Substitutions in a minibinder against a Sphingomonadales methyltransferase domain-containing protein

The target is a methyltransferase domain-containing protein from Sphingomonadales.

Target sequence: MAQDSAWVAVSEFVRNPGMVGSAVPASARMVRRMLAPLDWQRISILVEYGPGTGRFTFEALERMRRDAVLLAIETGERFVKTLRQRCDDRRLIVVQGTAQDVNRHLAEHGLGEADCILTGLPFSTLEPGDAEAIMRETVRAMSPCGTLAAYQMRTAIRPLLRRHFASLRESYEWRNIPPCHLYWATGKRQ

Starting minibinder: MEKLNEDAVVKLYAEKFKLPENAVRKVYRMVKKEFNLKTAKEVHIYLSAMVFLGIFPKFVKEQE

Folding the sequences together gives this model.
């Protein structure tokens, strides 16, 4: 009875995982693999969607130039407060908001186009209209030479990336819980 | 160069949760059989689901 219920729950989660916050932080290896290929000397403006506890955020700050800016967009009020309290780095701007509003947030802080946008937003769990809207706003926010760097449990983002970018590099990081697909998309169309 | 196989997955979970490898391997094999999984990648995904559901350490401790 209890074991059958557990196995049903496991099967259901695998089919439709939904975001369950902070069960396991991203591994140091996955963070390094996402960030290492980025051209840190060319990044003046980095945007991060959903920094959570700052696993990618603080590692990105370690790699960023002194004159670069990281705009972190987070929906969770608790995460926003925690990040602001834990970090005095003047390059970090934490805003409470949604990825759909990235262009408004950039404008409000006097920032131009993003040279990199980093995200772990689970595109497979978004309504199709929301996923498309976020992708359109993301592409509009990016400089022509910018990179969209994404880590995902699933591959639902792949057709969106192919449609909006001329080049897509993909890798698989199994040394993480959960294992993740890694994407680096460049050459934004339009 | 470490390959994605049963040993690699077992070590990853055992180290992360500070659990005995032999007990973790029993859960690995239990999950593989229960869901008729063919590859270490598939089992890894299912074990990660058990972690998110908060039941992974409990199942491992039952195998000690």
């Amino acid at each position: 009875m209890a074991q059958d219920s557990a196995w049903v729950a496991v099967s259901e989660f695998v089919r439709n995982p939904g975001m369950v916050g902070s069960a396991v932080p991203a591994s140091a290896r996955m963070v390094r693999r996402m960030l290492a290929p980025l051209d840190w000397q060319r990044i003046s403006i980095l945007v991060e969607y959903g920094p959570g506890t700052g696993r990618f955020t603080f590692e990105a700050l370690e790699r960023m130039r002194r004159d670069a800016v990281l705009l972190a967009i987070e929906t969770g009020e608790r995460f926003v407060k925690t990040l602001r309290q834990r970090c005095d780095d003047r390059r970090l701007i934490v805003v409470q908001g949604t990825a759909q509003d990235v262009n408004r947030h950039l404008a409000e802080h006097g920032l131009g186009e993003a040279d990199c946008i980093l995200t772990g937003l689970p595109f497979s769990t978004l309504e199709p209209g929301d996923a498309e809207a976020i992708m359109r706003e993301t592409v509009r926010a990016m400089s022509p030479c910018g990179t969209l760097a994404a880590y995902q449990m699933r591959t639902a983002i792949r057709p969106l990336l192919r449609r909006h970018f001329a080049s897509l590099r993909e890798s698989y990081e199994w040394r993480n819980i959960p294992p993740c697909h890694l994407y680096w998309a460049t050459g934004k169309r339009q | 160069m470490e390959k994605l196989n049963e040993d690699a997955v077992v070590k990853l979970y055992a180290e992360k949760f500070k659990l005995p490898e032999n007990a973790v391997r029993k859960v690995y094999r239990m999950v593989k059989k229960e869901f008729n999984l063919k590859t270490a990648k598939e089992v890894h995904i299912y074990l990660s689901a058990m972690v998110f559901l908060g039941i992974f350490p409990k199942f491992v401790k039952e195998q000690e």

All structures and binding outcomes here are predictions from modelled interfaces, not measurements.

1. The first variant substitutes E to K at binder position 34, beside target W7, and F to M at position 52, against target F13 and P178. It comes out ahead of the starting design in the prediction and becomes the parent. K34 still meets W7, while M52 keeps F13 and trades P178 for P25. Flexible methionine may fit better, though either substitution could be responsible.

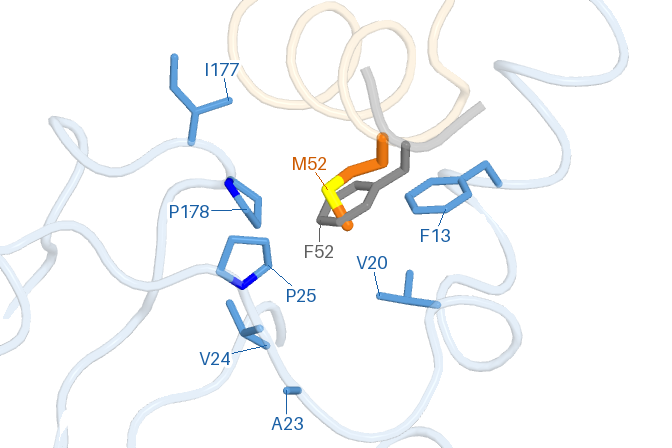
F to M at position 52 near target F13, P25 and P178, with the old side chain gray, the new one orange and target residues blue. These views use one predicted model apiece and draw its polar contacts as dashes; only those that persist from model to model count as bonds in the text.

2. Next come A to G at position 8, which rests on target W174, and K to L at position 41, which lies against target Y172. Predicted affinity is higher, and both are carried forward. G8 only grazes W174, L41 keeps Y172, and binder H44 gains a hydrogen bond to the target's N176 backbone. Uncharged leucine may suit the aromatic ring, but its effect is not isolated.

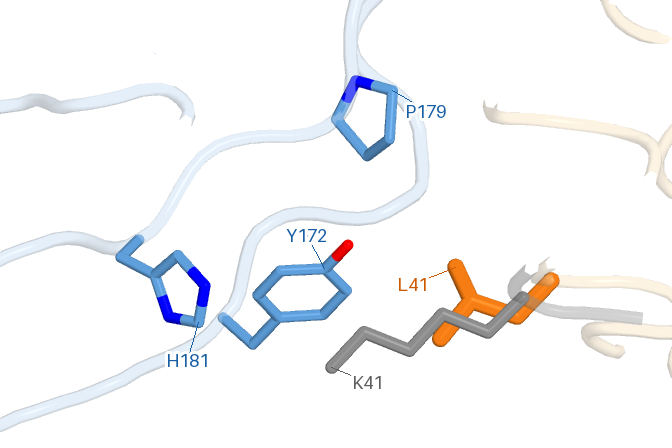
K to L at position 41, with target Y172, P179 and H181.

3. This variant combines M to G at position 1, K to G at 18, V to T at 24 and E to A at 62. Only binder M1 and E62 reach the target, brushing its R175 and M1 respectively. The variant comes out ahead in the prediction and is the new parent. None of the new residues holds a lasting contact, so the effect is probably indirect. Binder L12 gains target W174, M30 gains W7, and M52 loses P25 but forms a backbone hydrogen bond with S22.

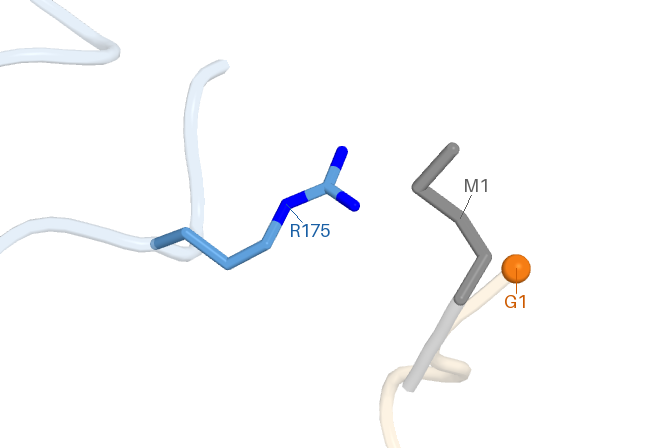
M to G at position 1, with target R175.

4. The substitutions are K to T at position 16 (against target I177), K to R at 34 (against W7), M to F at 52 (against F13, M153 and P178) and E to M at 64 (off the interface). Predicted affinity is essentially unchanged, and the parent stays. T16 and R34 keep the same partners. F52 exchanges target M153 and the S22 bond for V20 and A23, and binder L12 loses W174. Either hydrophobic residue seems acceptable at 52.

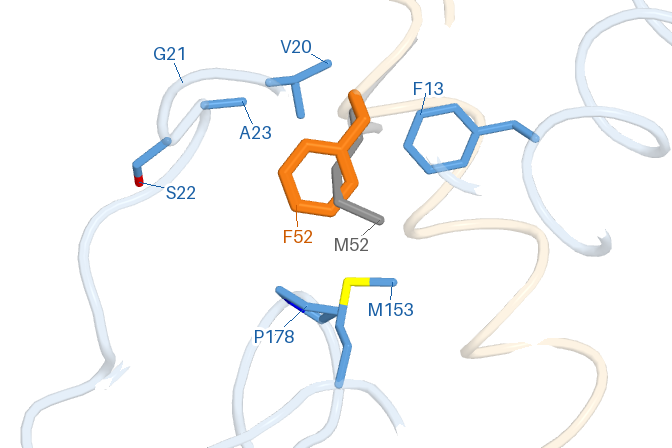
M to F at position 52, with target residues including F13, S22, M153 and P178.

5. Here L to F at position 4, next to target W174, accompanies M to P at 52, F to E at 59 and K to E at 61. Binder M52 contacts target F13, M153 and P178, F59 covers Q3, A6 and W7, and K61 has no regular partner. The variant falls far behind in the prediction. F4 keeps W174, but P52 reaches only A23, and E59 leaves its patch to skim A23, V24 and P25. Proline probably disturbs helix 3, while glutamate replaces an aromatic contact with a charge.

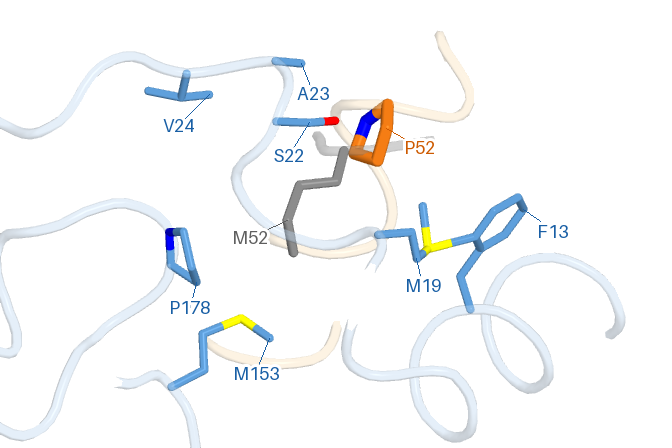
M to P at position 52, with target residues including F13, A23, M153 and P178.

6. Helix 1 receives G to I at position 8, which grazes target W174, and Y to F at 13, which contacts target I177. Predicted affinity is lower. F13 of the binder keeps I177, and I8 now presses against W174, while binder L12 loses that tryptophan. Bulk at 8 may compete with L12, although the missing tyrosine hydroxyl could also matter.

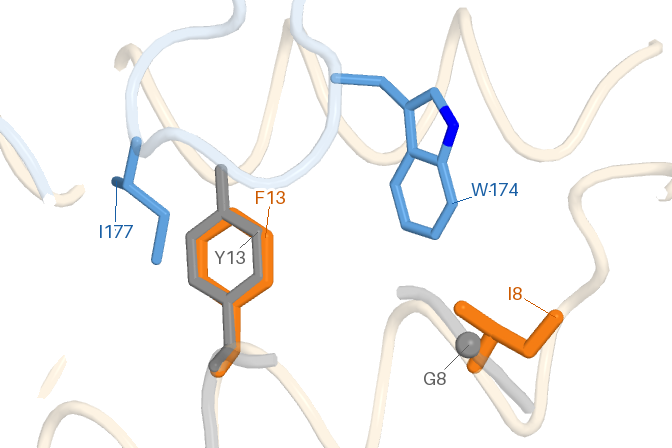
Y to F at position 13 and G to I at position 8, with target W174 and I177.

7. This variant makes F to H at position 35 (against target W7 and V10), L to F at 41 (Y172), S to I at 48 (P178) and V to L at 51 (I177). It comes out far behind in the prediction. No reliable bound arrangement emerges, so contacts cannot explain the result. Crowding by three larger residues on helix 3 is plausible, as is added polarity at 35.

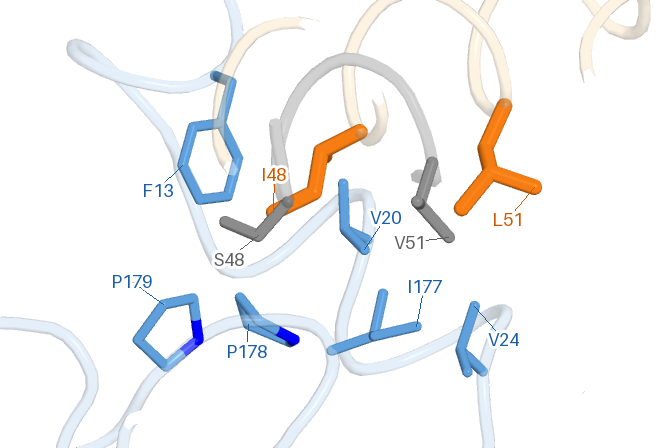
S to I at position 48 and V to L at position 51, with target residues including I177, P178 and P179.

8. H to M at position 44 is paired with M to N at 50. Binder H44 hydrogen-bonds to the backbone of target W174 and N176 and contacts W174 and P179, while M50 covers W7 and V10. Predicted affinity is much lower, and the binder cannot be placed with confidence. Methionine cannot reproduce histidine's hydrogen bonds, and asparagine probably suits the nonpolar patch poorly.

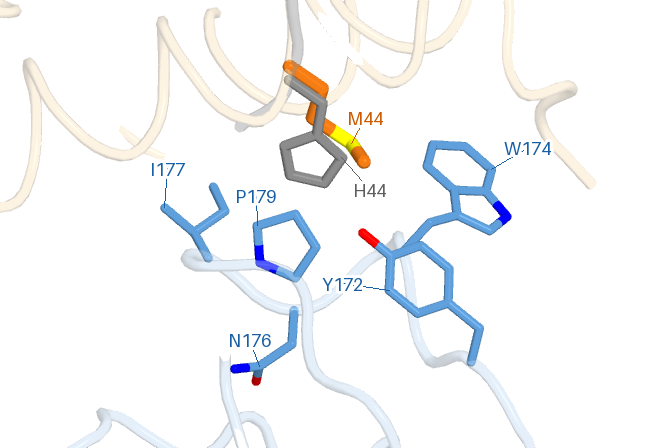
H to M at position 44, with target residues including W174, N176 and P179.

9. The substitutions are L to F at position 4 and G to D at 8, both by target W174, L to Y at 12 (W174, R175 and I177) and I to M at 45 (V14). The prediction puts the variant behind. F4 and D8 contact W174, Y12 adds a hydrogen bond to the N176 backbone, and M45 leaves V14 for M153 and P179. Binder H44 and M52 lose their bonds to N176 and S22, suggesting that the new contacts displace useful ones.

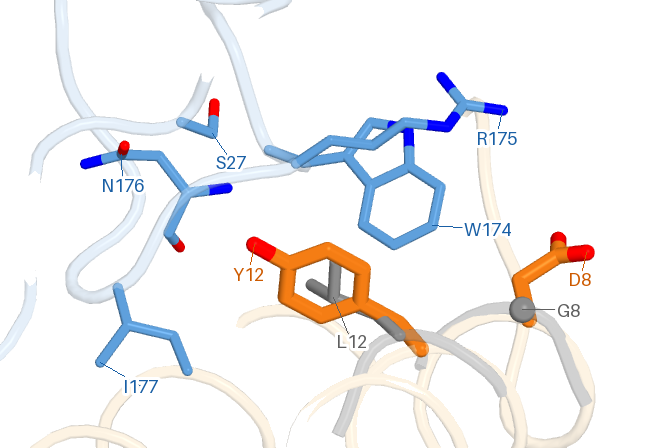
L to Y at position 12 and G to D at position 8, with target residues including W174, N176 and I177.

10. M to F at position 30, beside target W7, comes with Y to A at 46, which covers target V10 and V14. Predicted affinity is lower. F30 keeps W7, but binder V31 loses it, and A46 hardly reaches either valine. A new salt bridge from binder E2 to target R175 apparently cannot offset the thinner hydrophobic cover.

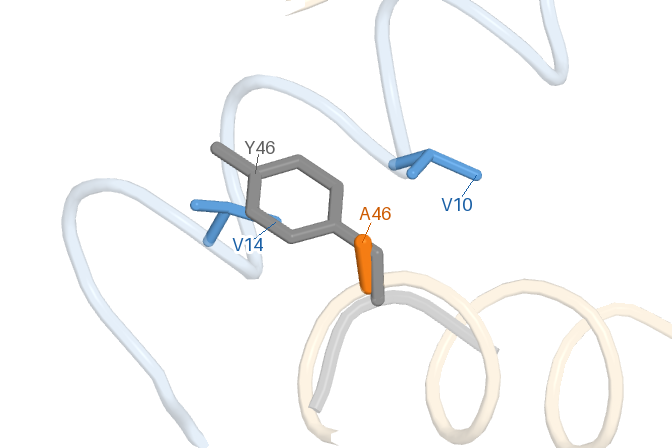
Y to A at position 46, with target V10 and V14.

11. This variant substitutes L to F at position 12, against target W174, R175 and I177, and L to K at 41, against Y172. It comes out behind in the prediction. K41 keeps Y172 and F12 adds N176, but the H44 and M52 bonds to target N176 and S22 disappear, as with tyrosine at 12. A ring here may shift the binder, though the restored lysine could contribute.

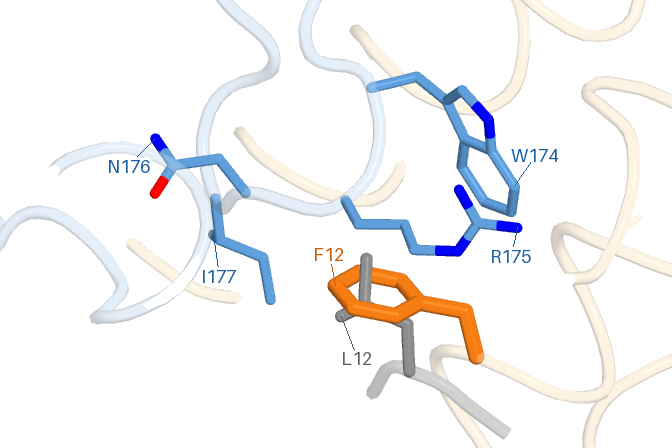
L to F at position 12, with target W174, R175, N176 and I177.

12. L to A at position 12, facing target W174, R175 and I177, joins M to D at 50, facing W7 and V10. Predicted affinity is far lower. A12 merely brushes I177, and D50 has no persistent partner. Both hydrophobic patches lose cover, which likely explains the drop.

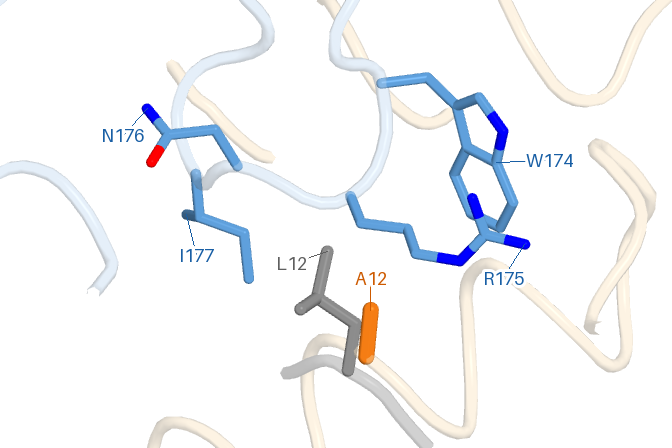
L to A at position 12, with target W174, R175, N176 and I177.

13. H to L at position 44, hydrogen-bonded to target W174 and N176, is combined with M to Q at 52, against F13, M153 and P178. The variant trails the parent in the prediction. L44 still contacts W174 and P179 but makes neither bond. Q52 keeps F13 and P178 and gains G21, losing M153 and the S22 bond. Nonpolar contact alone seems insufficient at 44, though glutamine may share the cost.

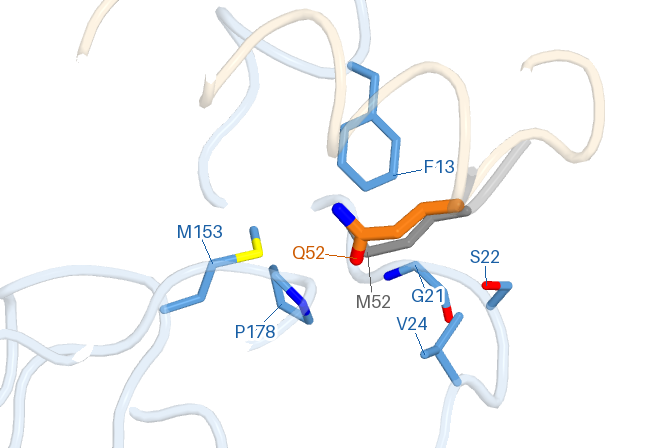
M to Q at position 52, with target residues including F13, G21, M153 and P178.

14. Next are F to M at position 17, lightly touching target I177, and L to I at 41, against Y172. Predicted affinity is about level, so the parent is retained. M17 skims target V24 and I41 adds P179, while binder L12 loses W174 and M52 its S22 bond. Those two contacts therefore seem dispensable, and either aliphatic residue appears to suit 41.

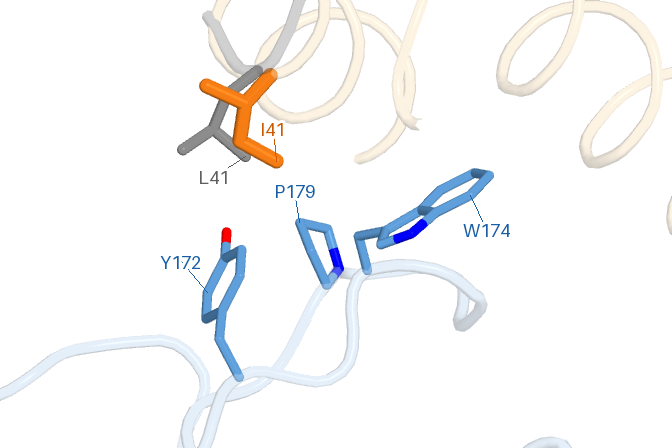
L to I at position 41, with target Y172, W174 and P179.

15. The substitutions are F to Y at position 17 (grazing target I177), I to Y at 45 (V14), L to T at 53 (A9, V10 and F13) and F to W at 59 (Q3, A6 and W7). This variant comes out far behind in the prediction. Y45 extends to M153 and P179, both near the parent's central contacts, while binder M52 loses M153, P178 and the S22 bond. T53 loses V10 and W59 loses A6. Crowding and reduced hydrophobic cover may both contribute.

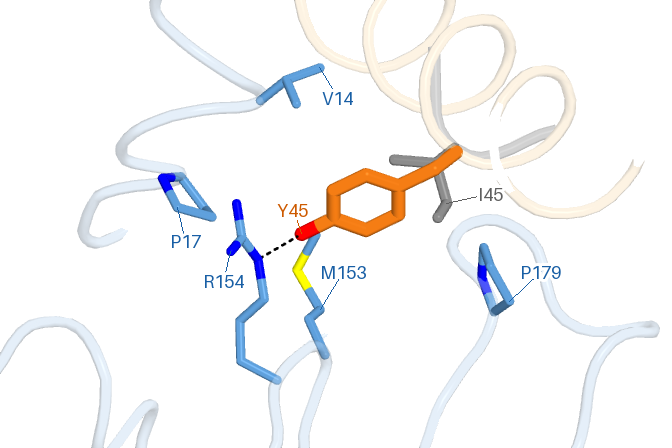
I to Y at position 45, with target residues including V14, M153 and P179.

The best design overall is variant 3, with much higher predicted affinity than the start and a confidently modelled interface. It carries G1, G8, G18, T24, K34, L41, M52 and A62.

Final sequence: GEKLNEDGVVKLYAEKFGLPENATRKVYRMVKKKFNLKTALEVHIYLSAMVMLGIFPKFVKAQE

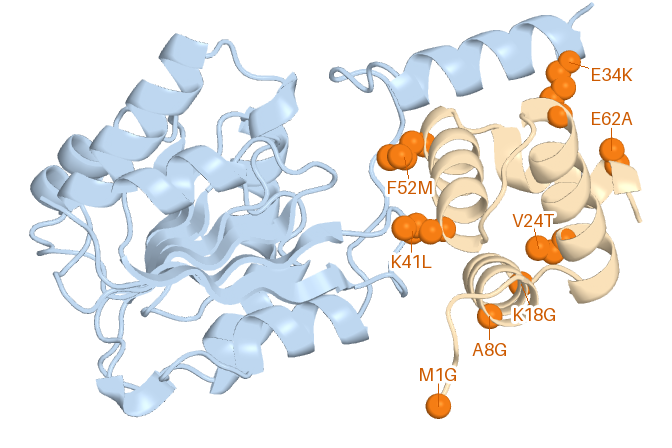
The final complex, with the target pale blue, the binder pale orange and side chains that differ from the start as orange spheres.

The predictions favor a binder that covers two largely hydrophobic surfaces, although every variant combines substitutions, so single-position preferences remain inferences. The target helix bearing W7, V10, F13 and V14 is best served by substantial nonpolar or aromatic side chains: binder F35, I45, Y46, M50, L53 and F59, with methionine or phenylalanine at 52. Along the target stretch from Y172 to P179, the predictions favor histidine at binder position 44 for backbone hydrogen bonds, leucine at 12, leucine or isoleucine at 41, and compact residues at 8, 48 and 51. They argue against polar or charged residues at 50 and 59, proline at 52, alanine at 12 or 46, and extra bulk at 8, 12 or 45, where added contacts accompany the loss of existing ones.